Target, a DUF1540 domain-containing protein from Agrococcus: MTIEQLPTVTSCSATDCGYNHDGCHAPAITVGGDGAGCATFLPLGIDGGLPKVISHVGACQRTECVHNQSALCLAGEVRIAGGQGTAHCETYEAA

Starting design, an 82-residue minibinder: SFYKEIYEKAEEAMEMLKKDGMEDSEYFKEAEKVGAFVKKAPNDRYLLINYLVLVIMYLYETGDPENIKKAKELEKLFKELN

Modelled complex:
Amino acid sequence: MTIEQLPTVTSCSATDCGYNHDGCHAPAITVGGDGAGCATFLPLGIDGGLPKVISHVGACQRTECVHNQSALCLAGEVRIAGGQGTAHCETYEAA
Amino acid sequence: SFYKEIYEKAEEAMEMLKKDGMEDSEYFKEAEKVGAFVKKAPNDRYLLINYLVLVIMYLYETGDPENIKKAKELEKLFKELN
Repeated sequence: MTIEQLPTVTSCSATDCGYNHDGCHAPAITVGGDGAGCATFLPLGIDGGLPKVISHVGACQRTECVHNQSALCLAGEVRIAGGQGTAHCETYEAA
Repeated sequence: SFYKEIYEKAEEAMEMLKKDGMEDSEYFKEAEKVGAFVKKAPNDRYLLINYLVLVIMYLYETGDPENIKKAKELEKLFKELN
């Protein structure tokens, strides 16, 4: 896989995530768990990410999603929503 | 364990990049931080998946044929993990 082949995370409203600096600055996130959660979420007090990065979905364990192919997302663009210590994929769509 | 084996393979790739002088890149430093998270929580499958993906992405970003070969080897482990 290459970075250009992975979907981008175009927005993230989970402002209490340690990767969120006016949007997601994690180079890659992993989606999985209940509600298509962002498993890469960093709780308050932990800082991460890169100042100049286009964030991507590196893997997704929600194999029932229409965009999922072999744990990779084919959506092109992904939106992440959250707050109150959690985040989830808004682009998720069960088949 | 399978998780430990995958973690060690990702660490091998990081050591290869370090020997080549790549350790000063921002991407490498972020991958190291995620690797440290995996070390503290070795049974967290999602952390391990994320670490493996970061290492693969960085190997491809270098454009070096040997790094690309290693990235393809790690992609096989990604498929087994998923």

The site consisted mostly of target loops. Binder helix 2 lay along target Pro27 and the stretch from Asp47 to Pro51, while helices 3 and 4 reached the target's N-terminus and the region around Gly58 and Gln61. Nothing was assayed, and all structures and binding effects were model predictions. Mutations always refer to the binder, and each variant was built on the running best.

## Variant 1: Tyr46His/Leu54Ala/Lys79Phe

Tyr46 contacted target Gly32, Ala39 and Gln61 and hydrogen-bonded to the Gly33 backbone. Leu54 lay against target Pro27 and Ala28, and Lys79 had no steady partner. The verdict was a predicted gain, and all three mutations were carried forward.

The pose shifted: His46 met target Thr30 and Ala39, Ala54 kept Pro27, and binder Asn50 gained a hydrogen bond to target Tyr19. Phe79 covered target Met1, Thr2, Leu6 and Leu72. An aromatic ring plausibly suited that largely nonpolar patch, although no mutation was isolated.

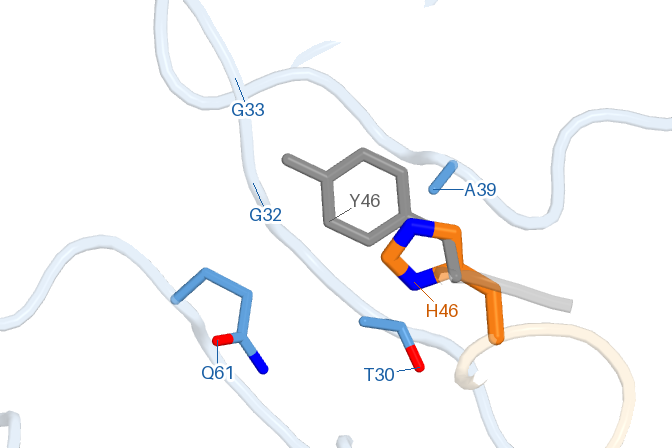
Tyr46His with target Thr30, Gly32, Gly33, Ala39 and Gln61 (old side chain gray, new orange, target blue). Dashes in these pictures mark polar contacts in a single prediction; the description keeps to bonds found in a majority of the models.

## Variant 2: Glu30Tyr/Lys33Arg/Asn82Thr

Glu30 lay along target Gly48 to Leu50, hydrogen-bonding to the Gly49 backbone. Lys33 bonded to the target Asp47 backbone, and Asn82 touched target Ala71. Relative to the running best, predicted binding deteriorated sharply.

No reliable complex emerged. Tyrosine may have fitted the glycine-rich loop poorly, but the other mutations could also have contributed.

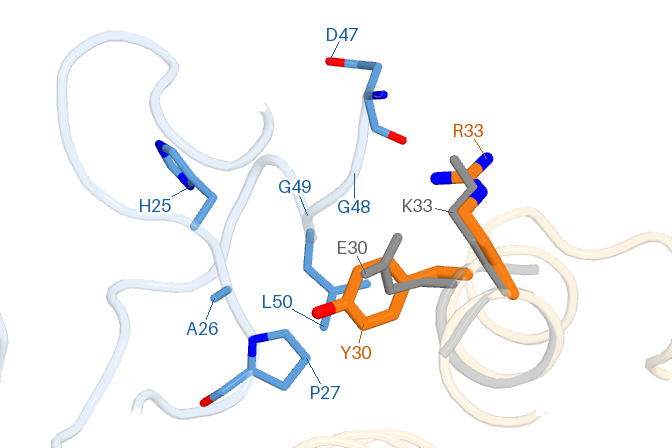
Glu30Tyr/Lys33Arg laid onto the earlier pose, near target Pro27 and Asp47 to Leu50.

## Variant 3: Phe78Trp

Phe78 sat against target Ile3, Leu6 and Gly58. With tryptophan, the design was likely a far poorer binder than the running best.

Its placement became uncertain, suggesting that the larger indole did not fit the space occupied by the phenyl ring.

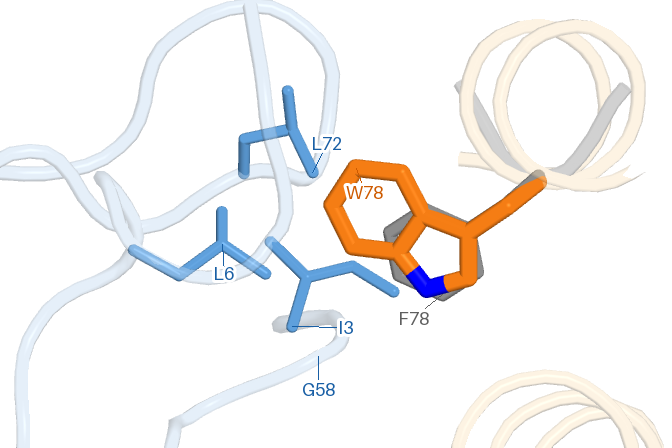
Phe78Trp laid onto the earlier pose, with target Ile3, Leu6, Gly58 and Leu72.

## Variant 4: Ile49Leu

Ile49 rested on target Gly58. With leucine here, predicted binding suffered.

Leu49 lost that contact and only grazed target Ala59. The two side chains are equal in size, so isoleucine's branching probably matched the exposed glycine backbone better.

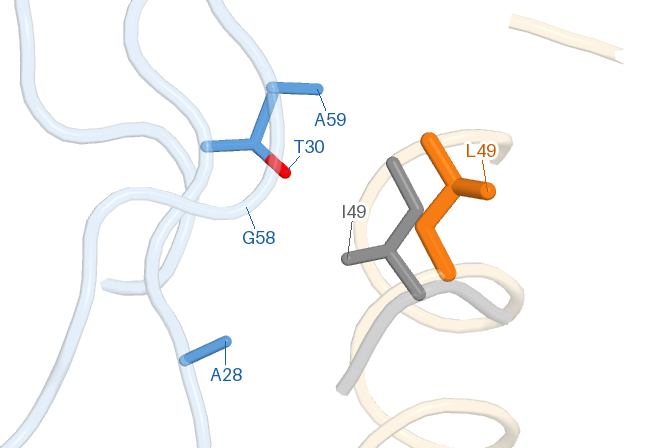
Ile49Leu with target Ala28, Thr30, Gly58 and Ala59.

## Variant 5: Phe37Tyr

Phe37 leaned on target Leu42. Tyrosine was judged a predicted loss.

Tyr37 left Leu42 and merely brushed target Ile46. Its added hydroxyl may have been unwelcome among these nonpolar side chains.

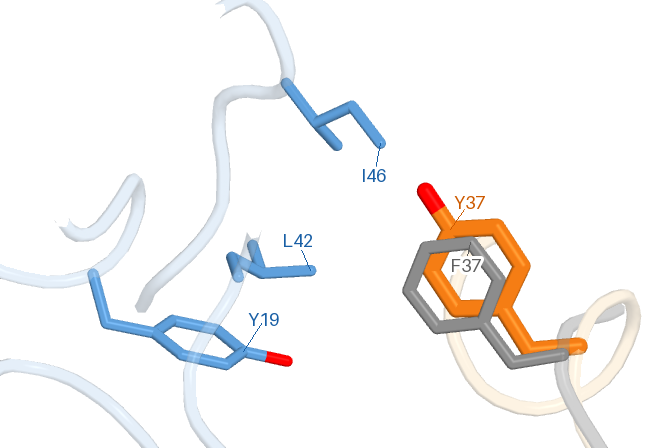
Phe37Tyr with target Tyr19, Leu42 and Ile46.

## Variant 6: Glu26Asp/Val53Ile/Phe79Leu

Glu26 touched target Pro51, Val53 met target Ile3, Pro27 and Ala28, and Phe79 covered the N-terminal patch. Modelled binding fell below that of the running best.

The shorter Asp26 hardly reached the target, Ile53 lost Pro27, and Leu79 retained only Met1. Any of these losses could have been responsible.

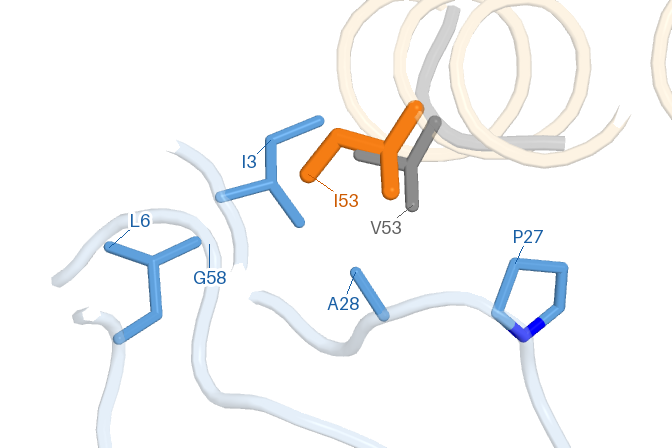
Val53Ile with target Ile3, Leu6, Pro27, Ala28 and Gly58.

## Variant 7: Arg45Leu

Arg45 made only marginal contact with target Gln61. The leucine variant was likely a much better binder and became the running best.

Leu45 was equally peripheral, though binder Phe79 gained target Ile3. The contacts did not explain so large an effect; removing a charge or stabilizing helix 3 may have helped.

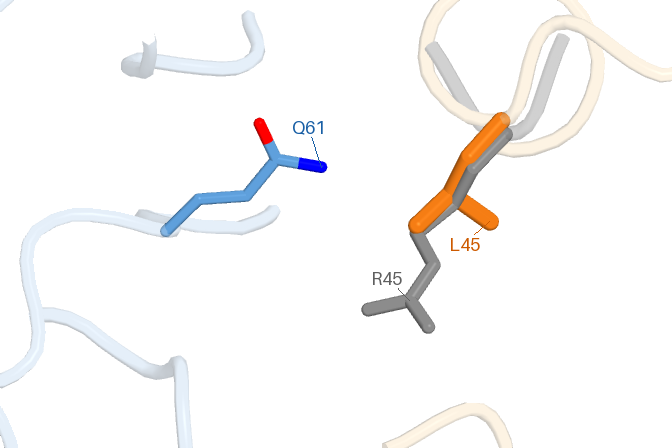
Arg45Leu beside target Gln61.

## Variant 8: Tyr27Lys/Glu30Leu/Ile56Glu

Tyr27 contacted target Leu50 and Val53, Glu30 held the target Gly49 backbone, and Ile56 skimmed target Ile3. With these replacements, predicted binding suffered severely.

The model could not place the binder with confidence. Charges had been introduced beside nonpolar target residues, and Leu30 lacked a hydrogen-bonding side chain; either could have mattered.

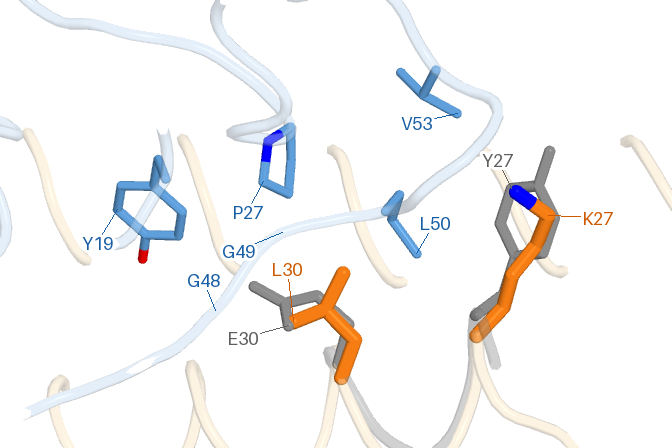
Glu30Leu and Tyr27Lys laid onto the earlier pose, near target Pro27, Gly49, Leu50 and Val53.

## Variant 9: Tyr27Met/His46Trp/Met57Ile

Tyr27 lay against target Leu50 and Val53, and Met57 against target Pro27 and Val53. His46 met target Thr30 and hydrogen-bonded to the Ala39 backbone. The result was a large predicted loss.

Met27 scarcely reached its partners, Ile57 lost Pro27, and Trp46 gained Gln61 but gave up the hydrogen bond. Binder Ile49 and Asn50 also lost contacts, suggesting that helix 3 sat less snugly.

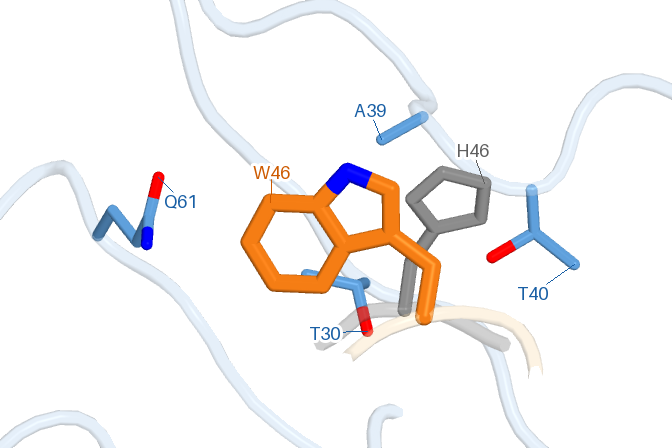
His46Trp with target Thr30, Ala39, Thr40 and Gln61.

## Variant 10: Glu30Lys/His46Met/Glu75Asn

Glu30, His46 and Glu75 hydrogen-bonded to the target backbone at Gly49, Ala39 and Ile3, respectively. Against the running best, computed binding deteriorated greatly.

No dependable pose was found. Charge reversal, loss of the imidazole and a shorter side chain could each have broken one of these bonds.

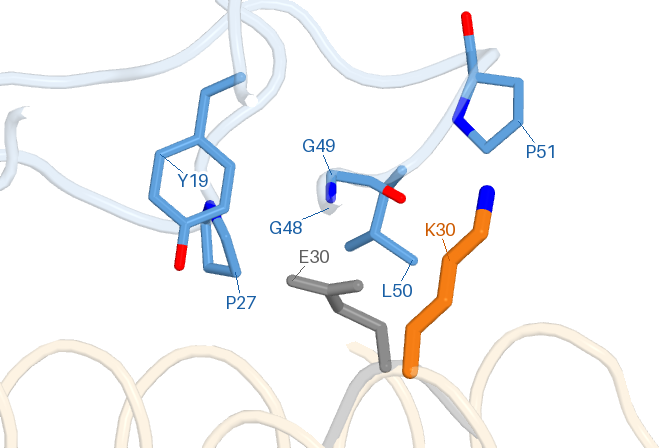
Glu30Lys laid onto the earlier pose, near target Tyr19, Pro27 and Gly48 to Pro51.

## Variant 11: Phe37Leu/Leu52Ala/Tyr58His

Phe37 contacted target Leu42, whereas binder Leu52 and Tyr58 had no steady target partners. This was likely a better binder than the running best, and all three mutations were kept.

Leu37 only brushed target Tyr19 and Leu42, while Ala52 and His58 stayed off the interface. Binder Glu26 gained target Leu50 and Lys52, including a hydrogen bond to the Lys52 backbone, and Lys33 lost its bond to target Asp47. The benefit may have come indirectly, from helix 2 settling differently.

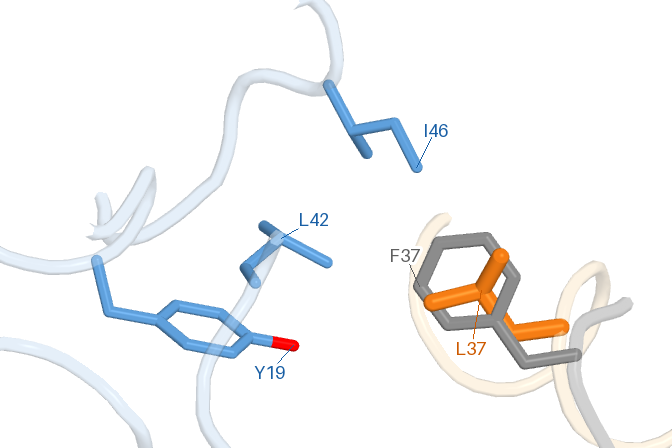
Phe37Leu with target Tyr19, Leu42 and Ile46.

## Variant 12: Val53Phe

Binder Val53 nestled among target Ile3, Pro27 and Ala28. With phenylalanine, predicted binding suffered heavily.

Phe53 additionally reached target Leu6 and Gly58, but binder Glu26 lost its hold on target Leu50 and Lys52. The bulkier ring probably gained local contact at the expense of the overall fit.

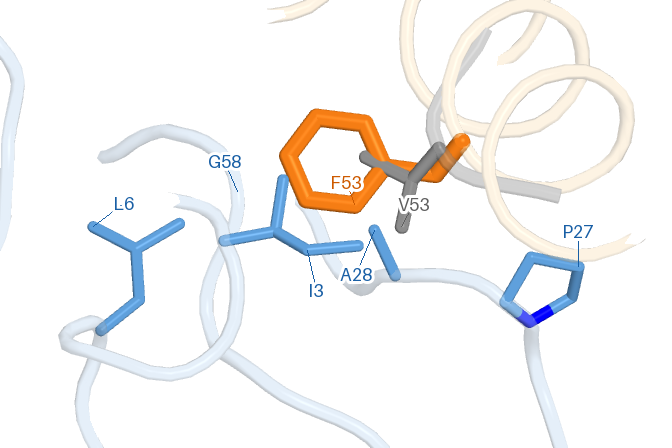
Val53Phe with target Ile3, Leu6, Pro27, Ala28 and Gly58.

## Variant 13: Glu26Pro

Glu26 touched target Leu50 and hydrogen-bonded to the Lys52 backbone. The verdict on proline was a predicted loss.

Pro26 touched only target Pro51, and binder Tyr27 moved its backbone hydrogen bond from target Ile54 to Pro51. Proline could not replace the glutamate's bond and may have distorted helix 2.

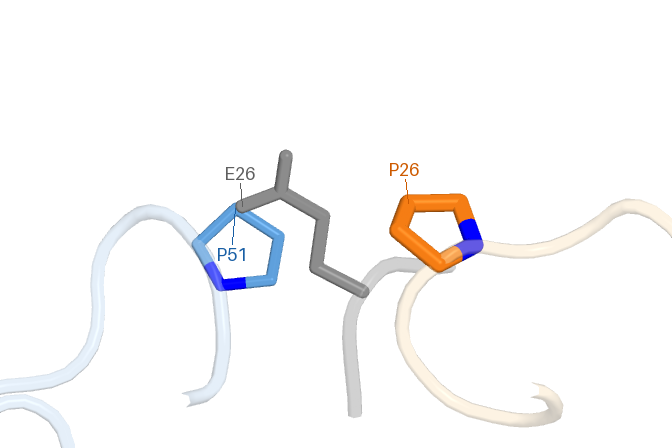
Glu26Pro beside target Pro51, with the old binder laid onto the new pose.

## Variant 14: Ala54Val

Ala54 faced target Pro27. Compared with the running best, the valine variant showed a steep decline in predicted binding.

Val54 kept Pro27, but binder Glu26 again lost target Leu50 and Lys52. The starting pose had accommodated leucine here; the shifted one apparently left little room for valine, which is also a poorer helix former than alanine.

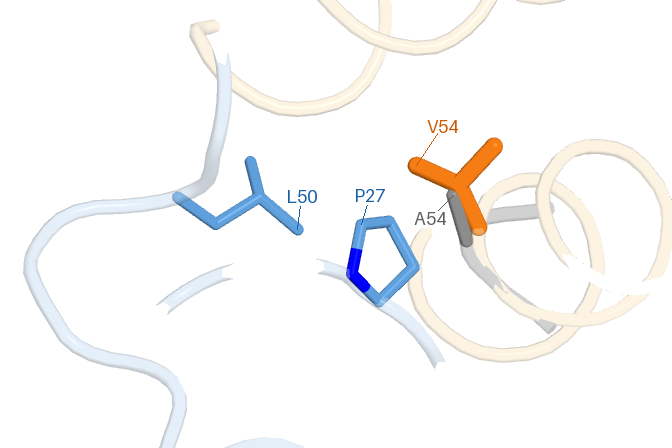
Ala54Val with target Pro27 and Leu50.

## Variant 15: Glu30Tyr/Ala54Asp/Phe78Asn

Glu30 hydrogen-bonded to the target backbone at Gly49 and Leu50, Ala54 touched target Pro27, and Phe78 met target Ile3 and Gly58. This combination was likely a much poorer binder.

Its pose could not be established. Plausible causes included losing the glutamate's bonds, burying a charge against proline and removing a nonpolar ring.

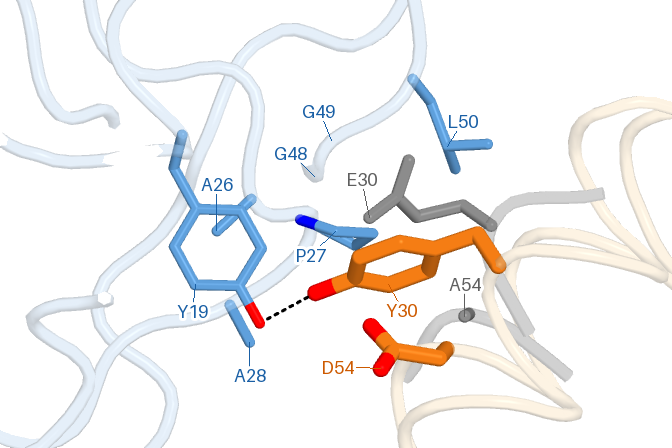
Glu30Tyr and Ala54Asp with target Tyr19, Pro27, Ala28, Gly49 and Leu50.

## Variant 16: Leu45Met/Glu75Gln/Phe79Val

Leu45 grazed target Gln61, Glu75 bonded to the target Ile3 backbone, and Phe79 spanned target Met1, Thr2, Ile3, Leu6 and Leu72. Here, expected binding suffered greatly.

No convincing arrangement was obtained. Valine was probably too small to cover the patch, though its effect was not separated from the others.

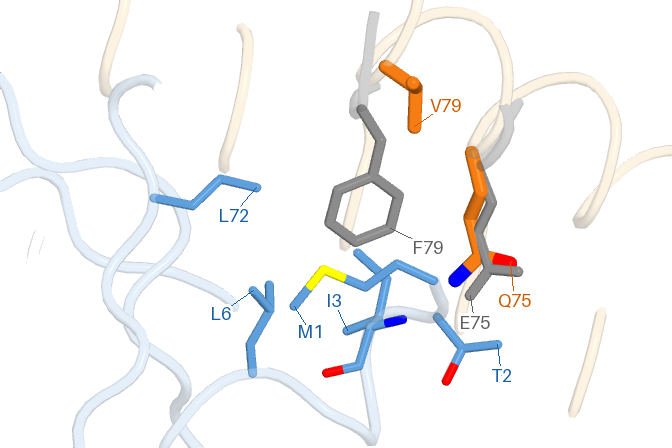
Phe79Val and Glu75Gln laid onto the earlier pose, with target Met1, Thr2, Ile3, Leu6 and Leu72.

## Final design

Variant 11 was best overall, carrying Phe37Leu/Arg45Leu/Tyr46His/Leu52Ala/Leu54Ala/Tyr58His/Lys79Phe. It had a confidently modelled interface and was predicted to bind far better than the starting design.

Final sequence: SFYKEIYEKAEEAMEMLKKDGMEDSEYFKEAEKVGALVKKAPNDLHLLINYAVAVIMHLYETGDPENIKKAKELEKLFFELN

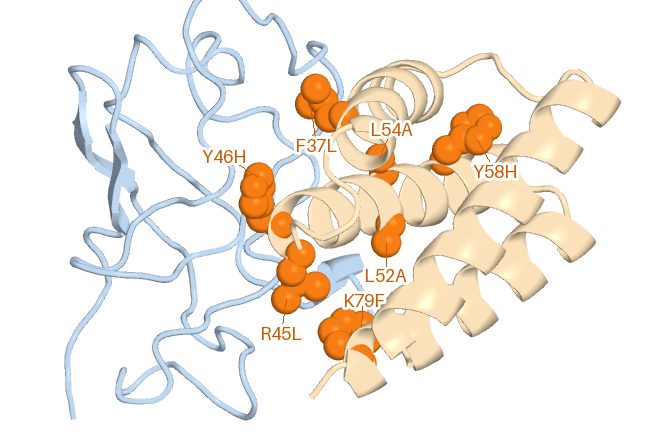
The final complex, with the target pale blue, the binder pale orange and side chains that differ from the start as orange spheres.

## What the predictions favor

The predictions favored phenylalanine at binder positions 78 and 79, covering the nonpolar surface around target Ile3. They also favored compact nonpolar side chains in helix 3: Val53 and Ala54 against target Pro27, and Ile49 against target Gly58. Leucine was preferred to arginine at peripheral position 45, for reasons the contacts left unclear.

Around this core, the model favored hydrogen bonds to the target backbone: Glu26 to Lys52, Tyr27 to Ile54, Glu30 to Gly49 and Leu50, His46 to Ala39, Asn50 to Ala28 and Glu75 to Ile3. Every variant that replaced Glu30 lacked a reliable pose, although each carried other mutations too.

The changes most clearly disfavored were added bulk at binder positions 53, 54 and 78, followed by leucine at 49, tyrosine at 37 and proline at 26.